# Minibinder swaps against a DUF4926 domain-containing protein

Target, a DUF4926 domain-containing protein: MDIKELDTVVLECDIAESGLAKGDIGAVVQLYSRDAVEVEFVTASGRTQALVTLKPTQIRALGPRDMPAVRQVSVA

Starting minibinder: SRYRDASFQERVRALAERVAPDDPELAEELERGTDAAFASDDVAEISPFVAALATLSKLFLESDSPEEREFWRQALLDLARQ

Every structure and binding outcome here was computed, not measured.

## Round 1: F8R/R11K

Carrying F8R/R11K, the binder was predicted to attach less firmly than the template (the best design so far, initially the starting sequence). In binder helix 1, F8 had rested against target E5 and R11 had formed a salt bridge with it. The variant could not be placed reliably, and neither swap was kept.

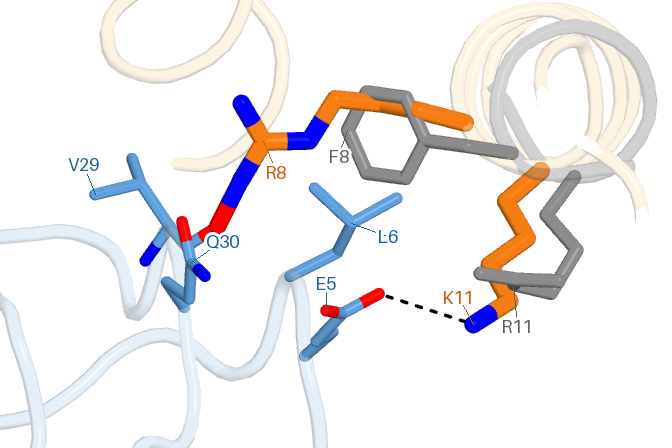
F8R/R11K near target E5, L6, V29 and Q30, with old side chains gray, new ones orange and target residues blue. Each close-up shows one of several predicted models, with close polar atoms joined by dashes; the description keeps to bonds found in a majority of the models.

## Round 2: T55Q/Q82D

With T55Q/Q82D, the binder was expected to bind less avidly, so the template stood. Binder T55, in helix 3, had grazed target T8, I25, G26 and A27, while the terminal Q82 had brushed target S45. The new binding geometry was uncertain. Glutamine may have been too long to sit against those strand residues, though Q82D could also have contributed.

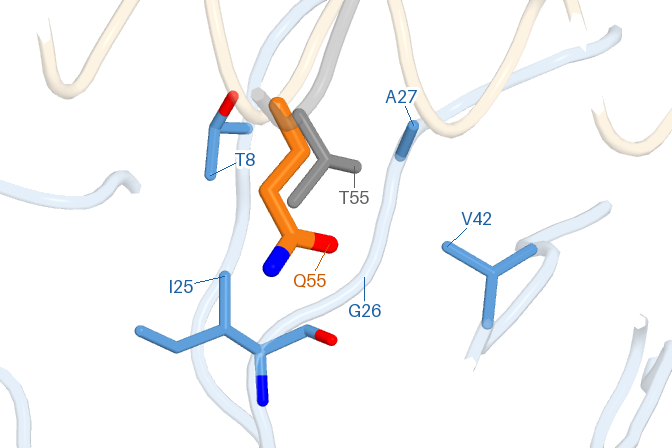
T55Q beside target T8, I25, G26, A27 and V42.

## Round 3: A51I/L59E

As far as predicted binding went, A51I/L59E was highly detrimental and was dropped. In binder helix 3, A51 had sat against target E40, and L59 had lightly touched target I25, L62 and P68. No dependable complex emerged. Branched isoleucine may have crowded a tight spot, and glutamate may have suited its nonpolar neighbors poorly.

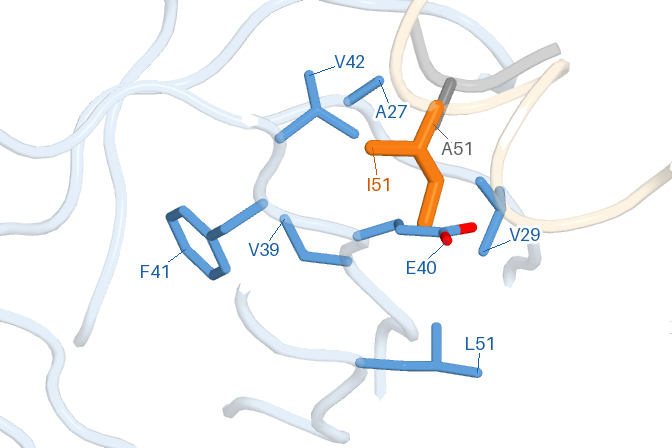
A51I laid onto the template's pose, near target A27, V29, E40 and V42.

## Round 4: R2Y/T55Q

R2Y/T55Q lowered the predicted affinity relative to the template and was set aside. Binder R2, in the N-terminal loop, had paired with target E5 and leaned on target Q30. Tyrosine cannot supply that charge, and T55Q again lengthened a side chain facing the target's strands. With no trustworthy model of the complex, either remained a possible cause.

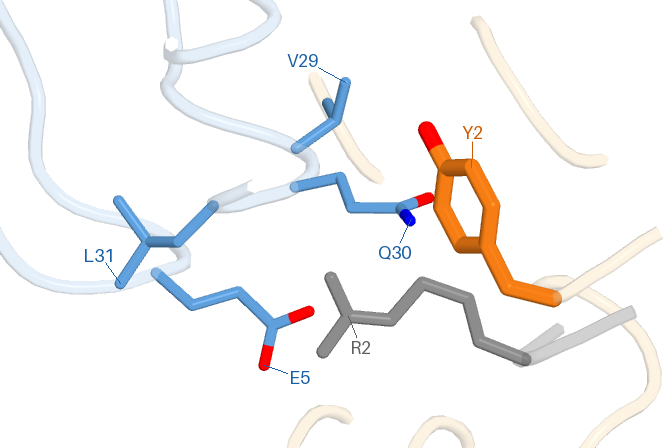
R2Y beside target E5, V29, Q30 and L31.

## Round 5: R11K/E62D

Given R11K/E62D, the binder was predicted to bind about as before, and the template stayed. Binder K11 preserved the salt bridge to target E5. In helix 3, D62 skimmed target G63 where E62 had skimmed target P64. Both swaps conserved charge, and the tolerance of lysine here hinted that F8R had been the costlier swap in round 1.

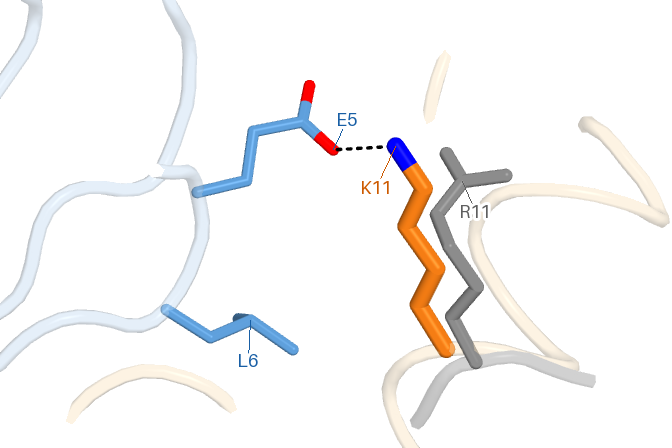
R11K beside target E5 and L6.

## Round 6: R2E/L59F

Carrying R2E/L59F, the binder was predicted to hold the target less firmly, and the pair was discarded. Its position on the target was unresolved. Glutamate at binder position 2 plausibly turned attraction to target E5 into repulsion, while the bulkier F59 may have fitted poorly near target I25, L62 and P68.

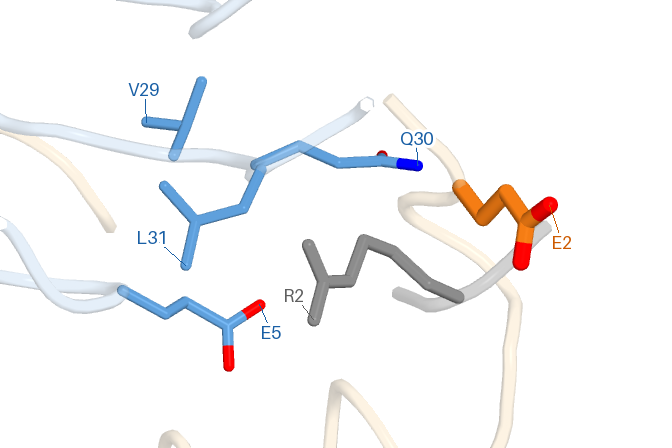
R2E near target E5, V29, Q30 and L31.

## Round 7: A51K

With A51K, the binder was expected to bind far less avidly, so alanine stayed. Although lysine could in principle pair with target E40, which binder A51 had contacted, no convincing bound arrangement appeared. Together with round 3, this single swap suggested that the helix lay too close to the target here for a large side chain, whatever its charge.

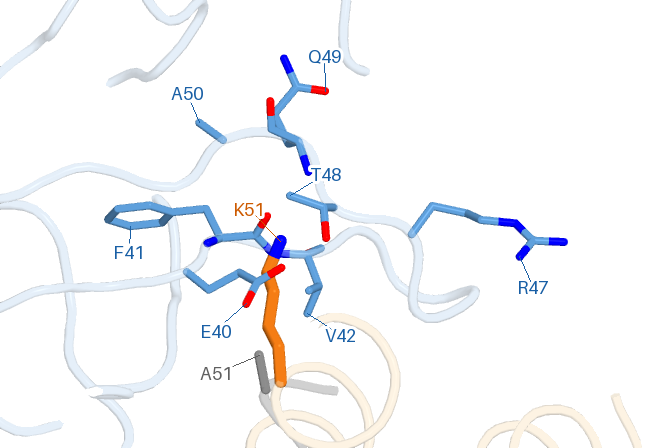
A51K laid onto the template's pose, near target E40, F41, V42 and T48.

## Round 8: S47V/L56W

For predicted binding, S47V/L56W was detrimental and was not retained. In binder helix 3, S47 had hydrogen-bonded to target E40, and L56 had just reached target A44. The variant's contacts could not be assigned. Losing the serine hydroxyl was a plausible cause, but could not be separated from the added bulk of tryptophan.

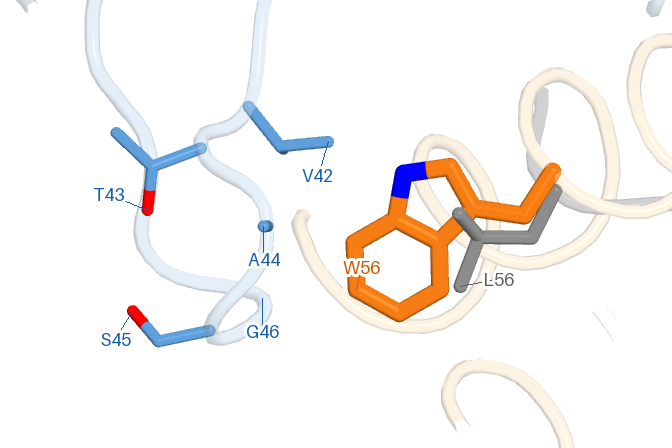
L56W beside target V42, T43, A44, S45 and G46.

## Round 9: R2K/K58A

R2K/K58A left the predicted affinity roughly level, and the template was unchanged. Binder K2 maintained the salt bridge to target E5 and hydrogen-bonded to the target's Q30 and V29 backbone. In helix 3, A58 still met target T8 but lacked K58's contact with target L62. Either positive side chain seemed workable at position 2.

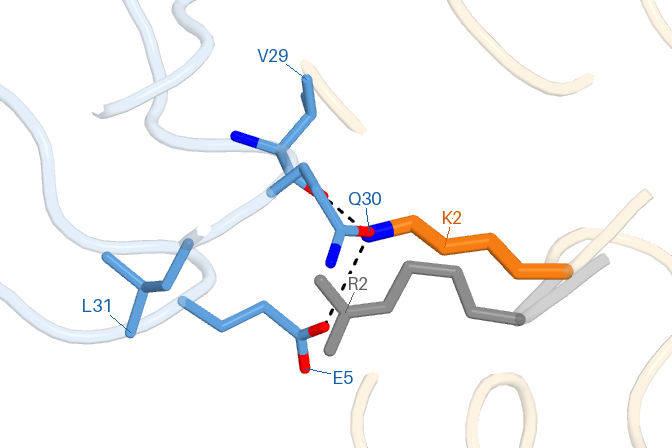
R2K with target E5, V29, Q30 and L31.

## Round 10: A52K/A80V

Given A52K/A80V, the binder was predicted to bind far less readily, and both swaps were dropped. Binder A52, in helix 3, had made glancing contact with target V42 and G46, whereas A80, in helix 4, had no consistent target partner. The complex was poorly defined. Crowding by lysine seemed the likelier cause, though V80 might have disturbed the binder's own fold.

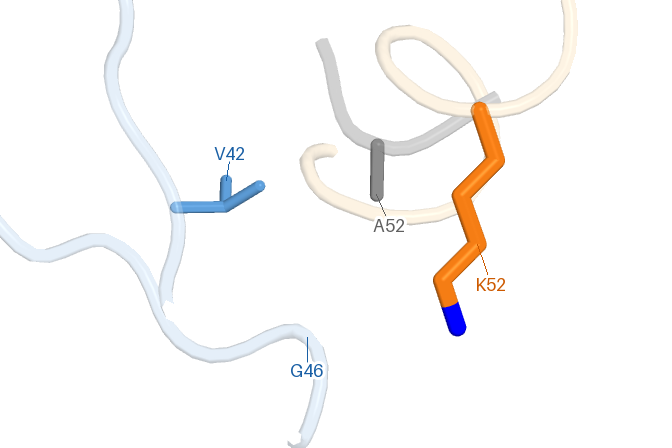
A52K beside target V42 and G46.

## Round 11: Y3R/A52Y

Carrying Y3R/A52Y, the binder was predicted to attach far less firmly, leaving the template in place. Binder Y3, in the N-terminal loop, had only brushed target V29. No reliable placement was found, but a second large loss with a chemically different residue at position 52 pointed to a size limit. Y3R may have added to it.

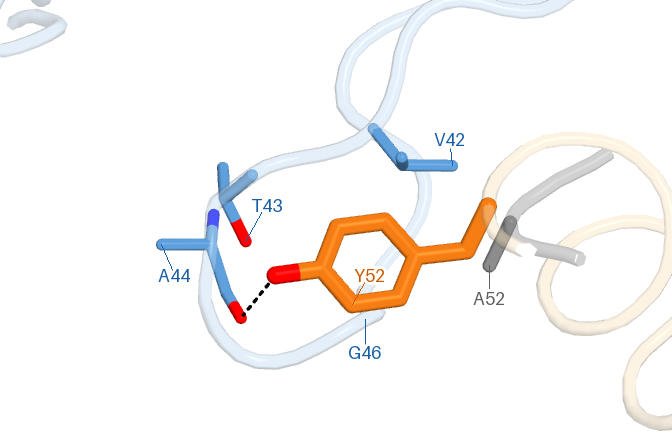
A52Y near target V42, T43, A44 and G46.

## Round 12: P48R/E62L

With P48R/E62L, the binder was expected to bind more avidly, and it became the template. In binder helix 3, P48 had loosely touched target E40, V42, G46 and T48; R48 hydrogen-bonded to the target G46 backbone. Binder L62 settled against target L62 and P64, a nonpolar patch that probably suited leucine better than glutamate. Binder V12 also gained contact with target L6. Neither swap could be credited alone.

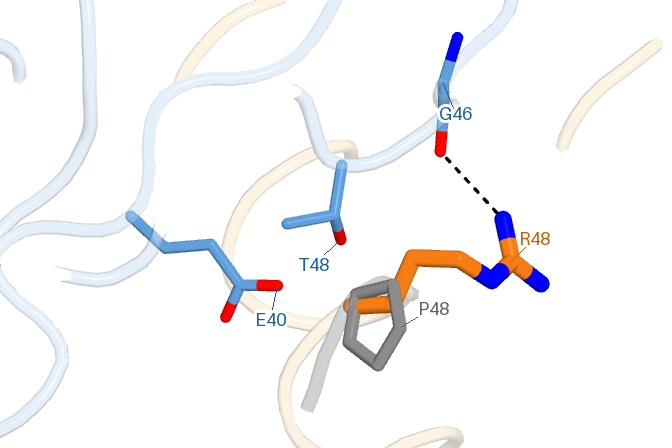
P48R beside target E40, G46 and T48.

## Round 13: Y3F

As far as predicted binding went, Y3F was beneficial, and it joined the template. Binder F3 lay against target V29, which tyrosine had only grazed. Removing the hydroxyl probably let the ring sit more snugly on that nonpolar side chain, although binder R2 lost a hydrogen bond that it had made to the target V29 backbone in the previous template.

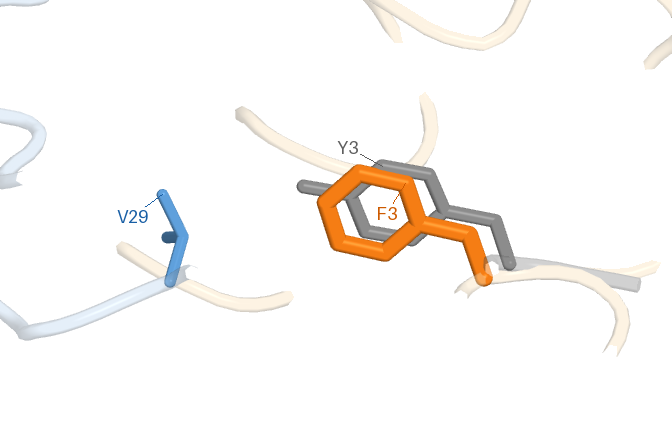
Y3F beside target V29.

## Round 14: T55I/L56R

Relative to the template, T55I/L56R lowered the predicted affinity and was not kept. Binder T55 had by now rested on target V42, whereas I55 met target I25, G26 and A27. R56 replaced leucine's nonpolar contact with target A44 with a hydrogen bond to its backbone.

Elsewhere, binder R48 traded its bond to target G46 for contact with target T48, binder L59 shifted from target P68 to target L62, and binder W72 lost target A44. Poorer nonpolar coverage of A44 may have outweighed the new contacts.

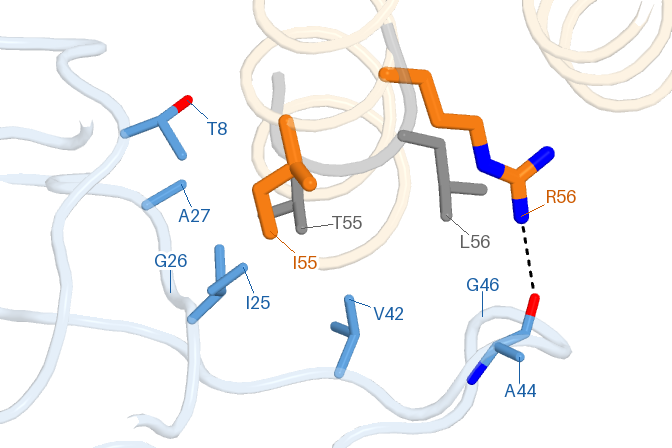
T55I/L56R with target I25, G26, A27, V42 and A44.

## Round 15: A54Y/L56F

Given A54Y/L56F, the binder was predicted to bind more readily and became the template. In binder helix 3, Y54 retained the backbone hydrogen bond to target T8 and added contact with target L6. F56 spread across target V42, T43, A44 and G46, where leucine had rested only on A44. The rings probably covered more surface, though their contributions were not separated.

Binder R11 also gained a hydrogen bond to the target E5 backbone, while binder R2, V12 and T55 lost their contacts with target Q30, L6 and V42, respectively.

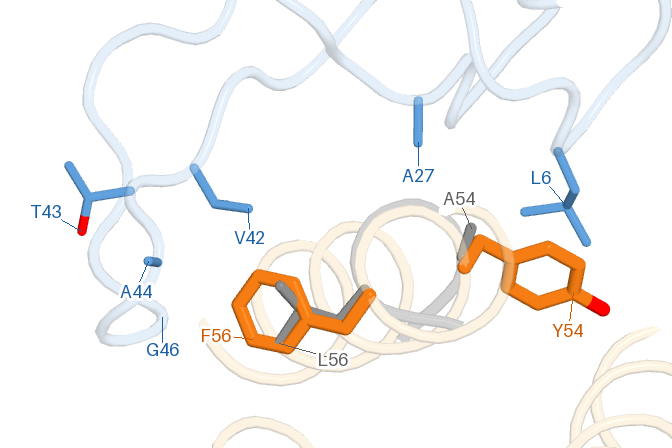
A54Y/L56F with target L6, A27, V42, T43, A44 and G46.

## Round 16: R11K/F71I

Carrying R11K/F71I, the binder was predicted to attach less firmly, so the template stood. Binder K11 still touched target L6 but lost arginine's salt bridge and backbone hydrogen bond to target E5. In helix 4, I71 lacked F71's contact with target A44. Since R11K had been tolerated in round 5, either F71I was responsible or this template depended more on arginine's multiple hydrogen-bond donors, or both.

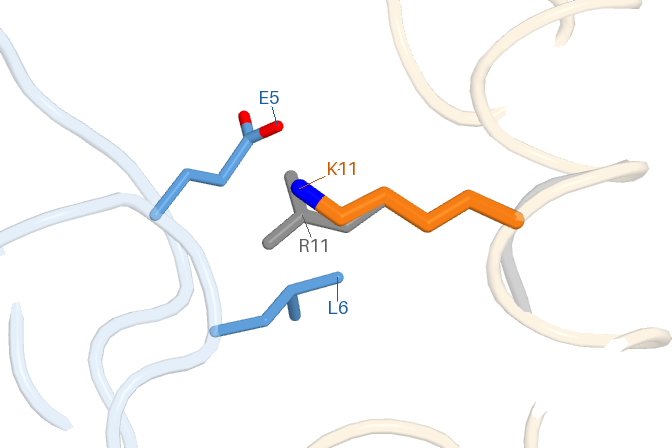
R11K near target E5 and L6.

## Round 17: R11Q/T55G

With R11Q/T55G, the binder was expected to bind far less avidly, and neither swap was adopted. The bound arrangement was too uncertain to interpret. Neutral glutamine could not reproduce binder R11's salt bridge to target E5, and glycine may have loosened helix 3 while removing its light contacts with the target's strands at position 55.

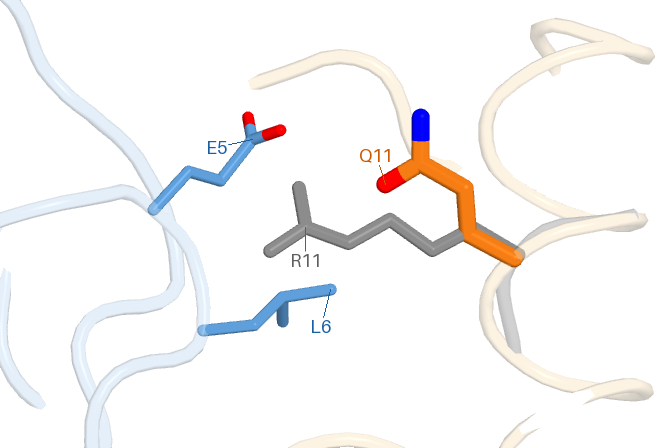
R11Q laid onto the template's pose, beside target E5 and L6.

## Final design: Y3F/P48R/A54Y/L56F/E62L

The best design was the round 15 template, predicted to bind far better than the start and modelled with a confident interface.

Final sequence: SRFRDASFQERVRALAERVAPDDPELAEELERGTDAAFASDDVAEISRFVAALYTFSKLFLLSDSPEEREFWRQALLDLARQ

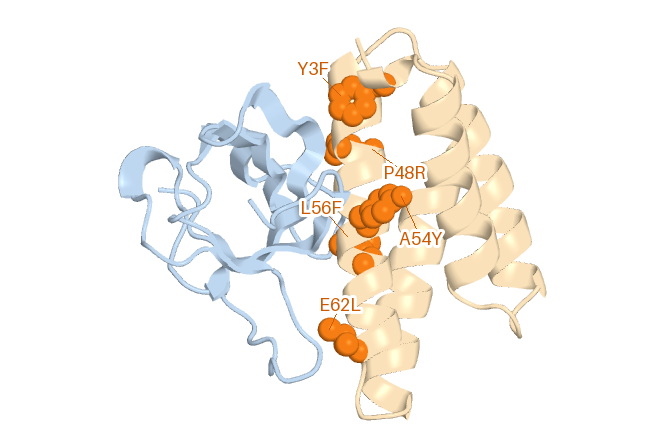
The whole final complex, with the target pale blue, the binder pale orange and side chains that differ from the start as orange spheres.

## What the predictions favored

The predictions favored positive side chains at binder positions 2 and 11, both paired with target E5, with arginine the safer choice at 11. Nearby, binder F3 covered target V29, and binder F8 lay against target E5 and L6.

Binder helix 3 carried much of the remaining interface. Its favored form had hydrogen-bond donors at 47 and 48, serine for target E40 and arginine for the target G46 backbone, with alanines at 51 and 52 and threonine at 55. Aromatic Y54 and F56 covered target L6 and the target's V42–G46 stretch, and F71 and W72 from binder helix 4 joined in around target A44. Binder K58, L59 and L62 supplied hydrocarbon surface to the target's T8, L62, P64 and P68 patch, although alanine at 58 was tolerated alongside R2K.

The clearest thing to avoid was bulk at binder position 51 or 52. The predictions also disfavored variants that removed the positive charge at 2 or 11, replaced S47, T55 or F71, or put charge at 3, 8, 56 or 59, though all of those swaps came in pairs and their individual costs remained uncertain.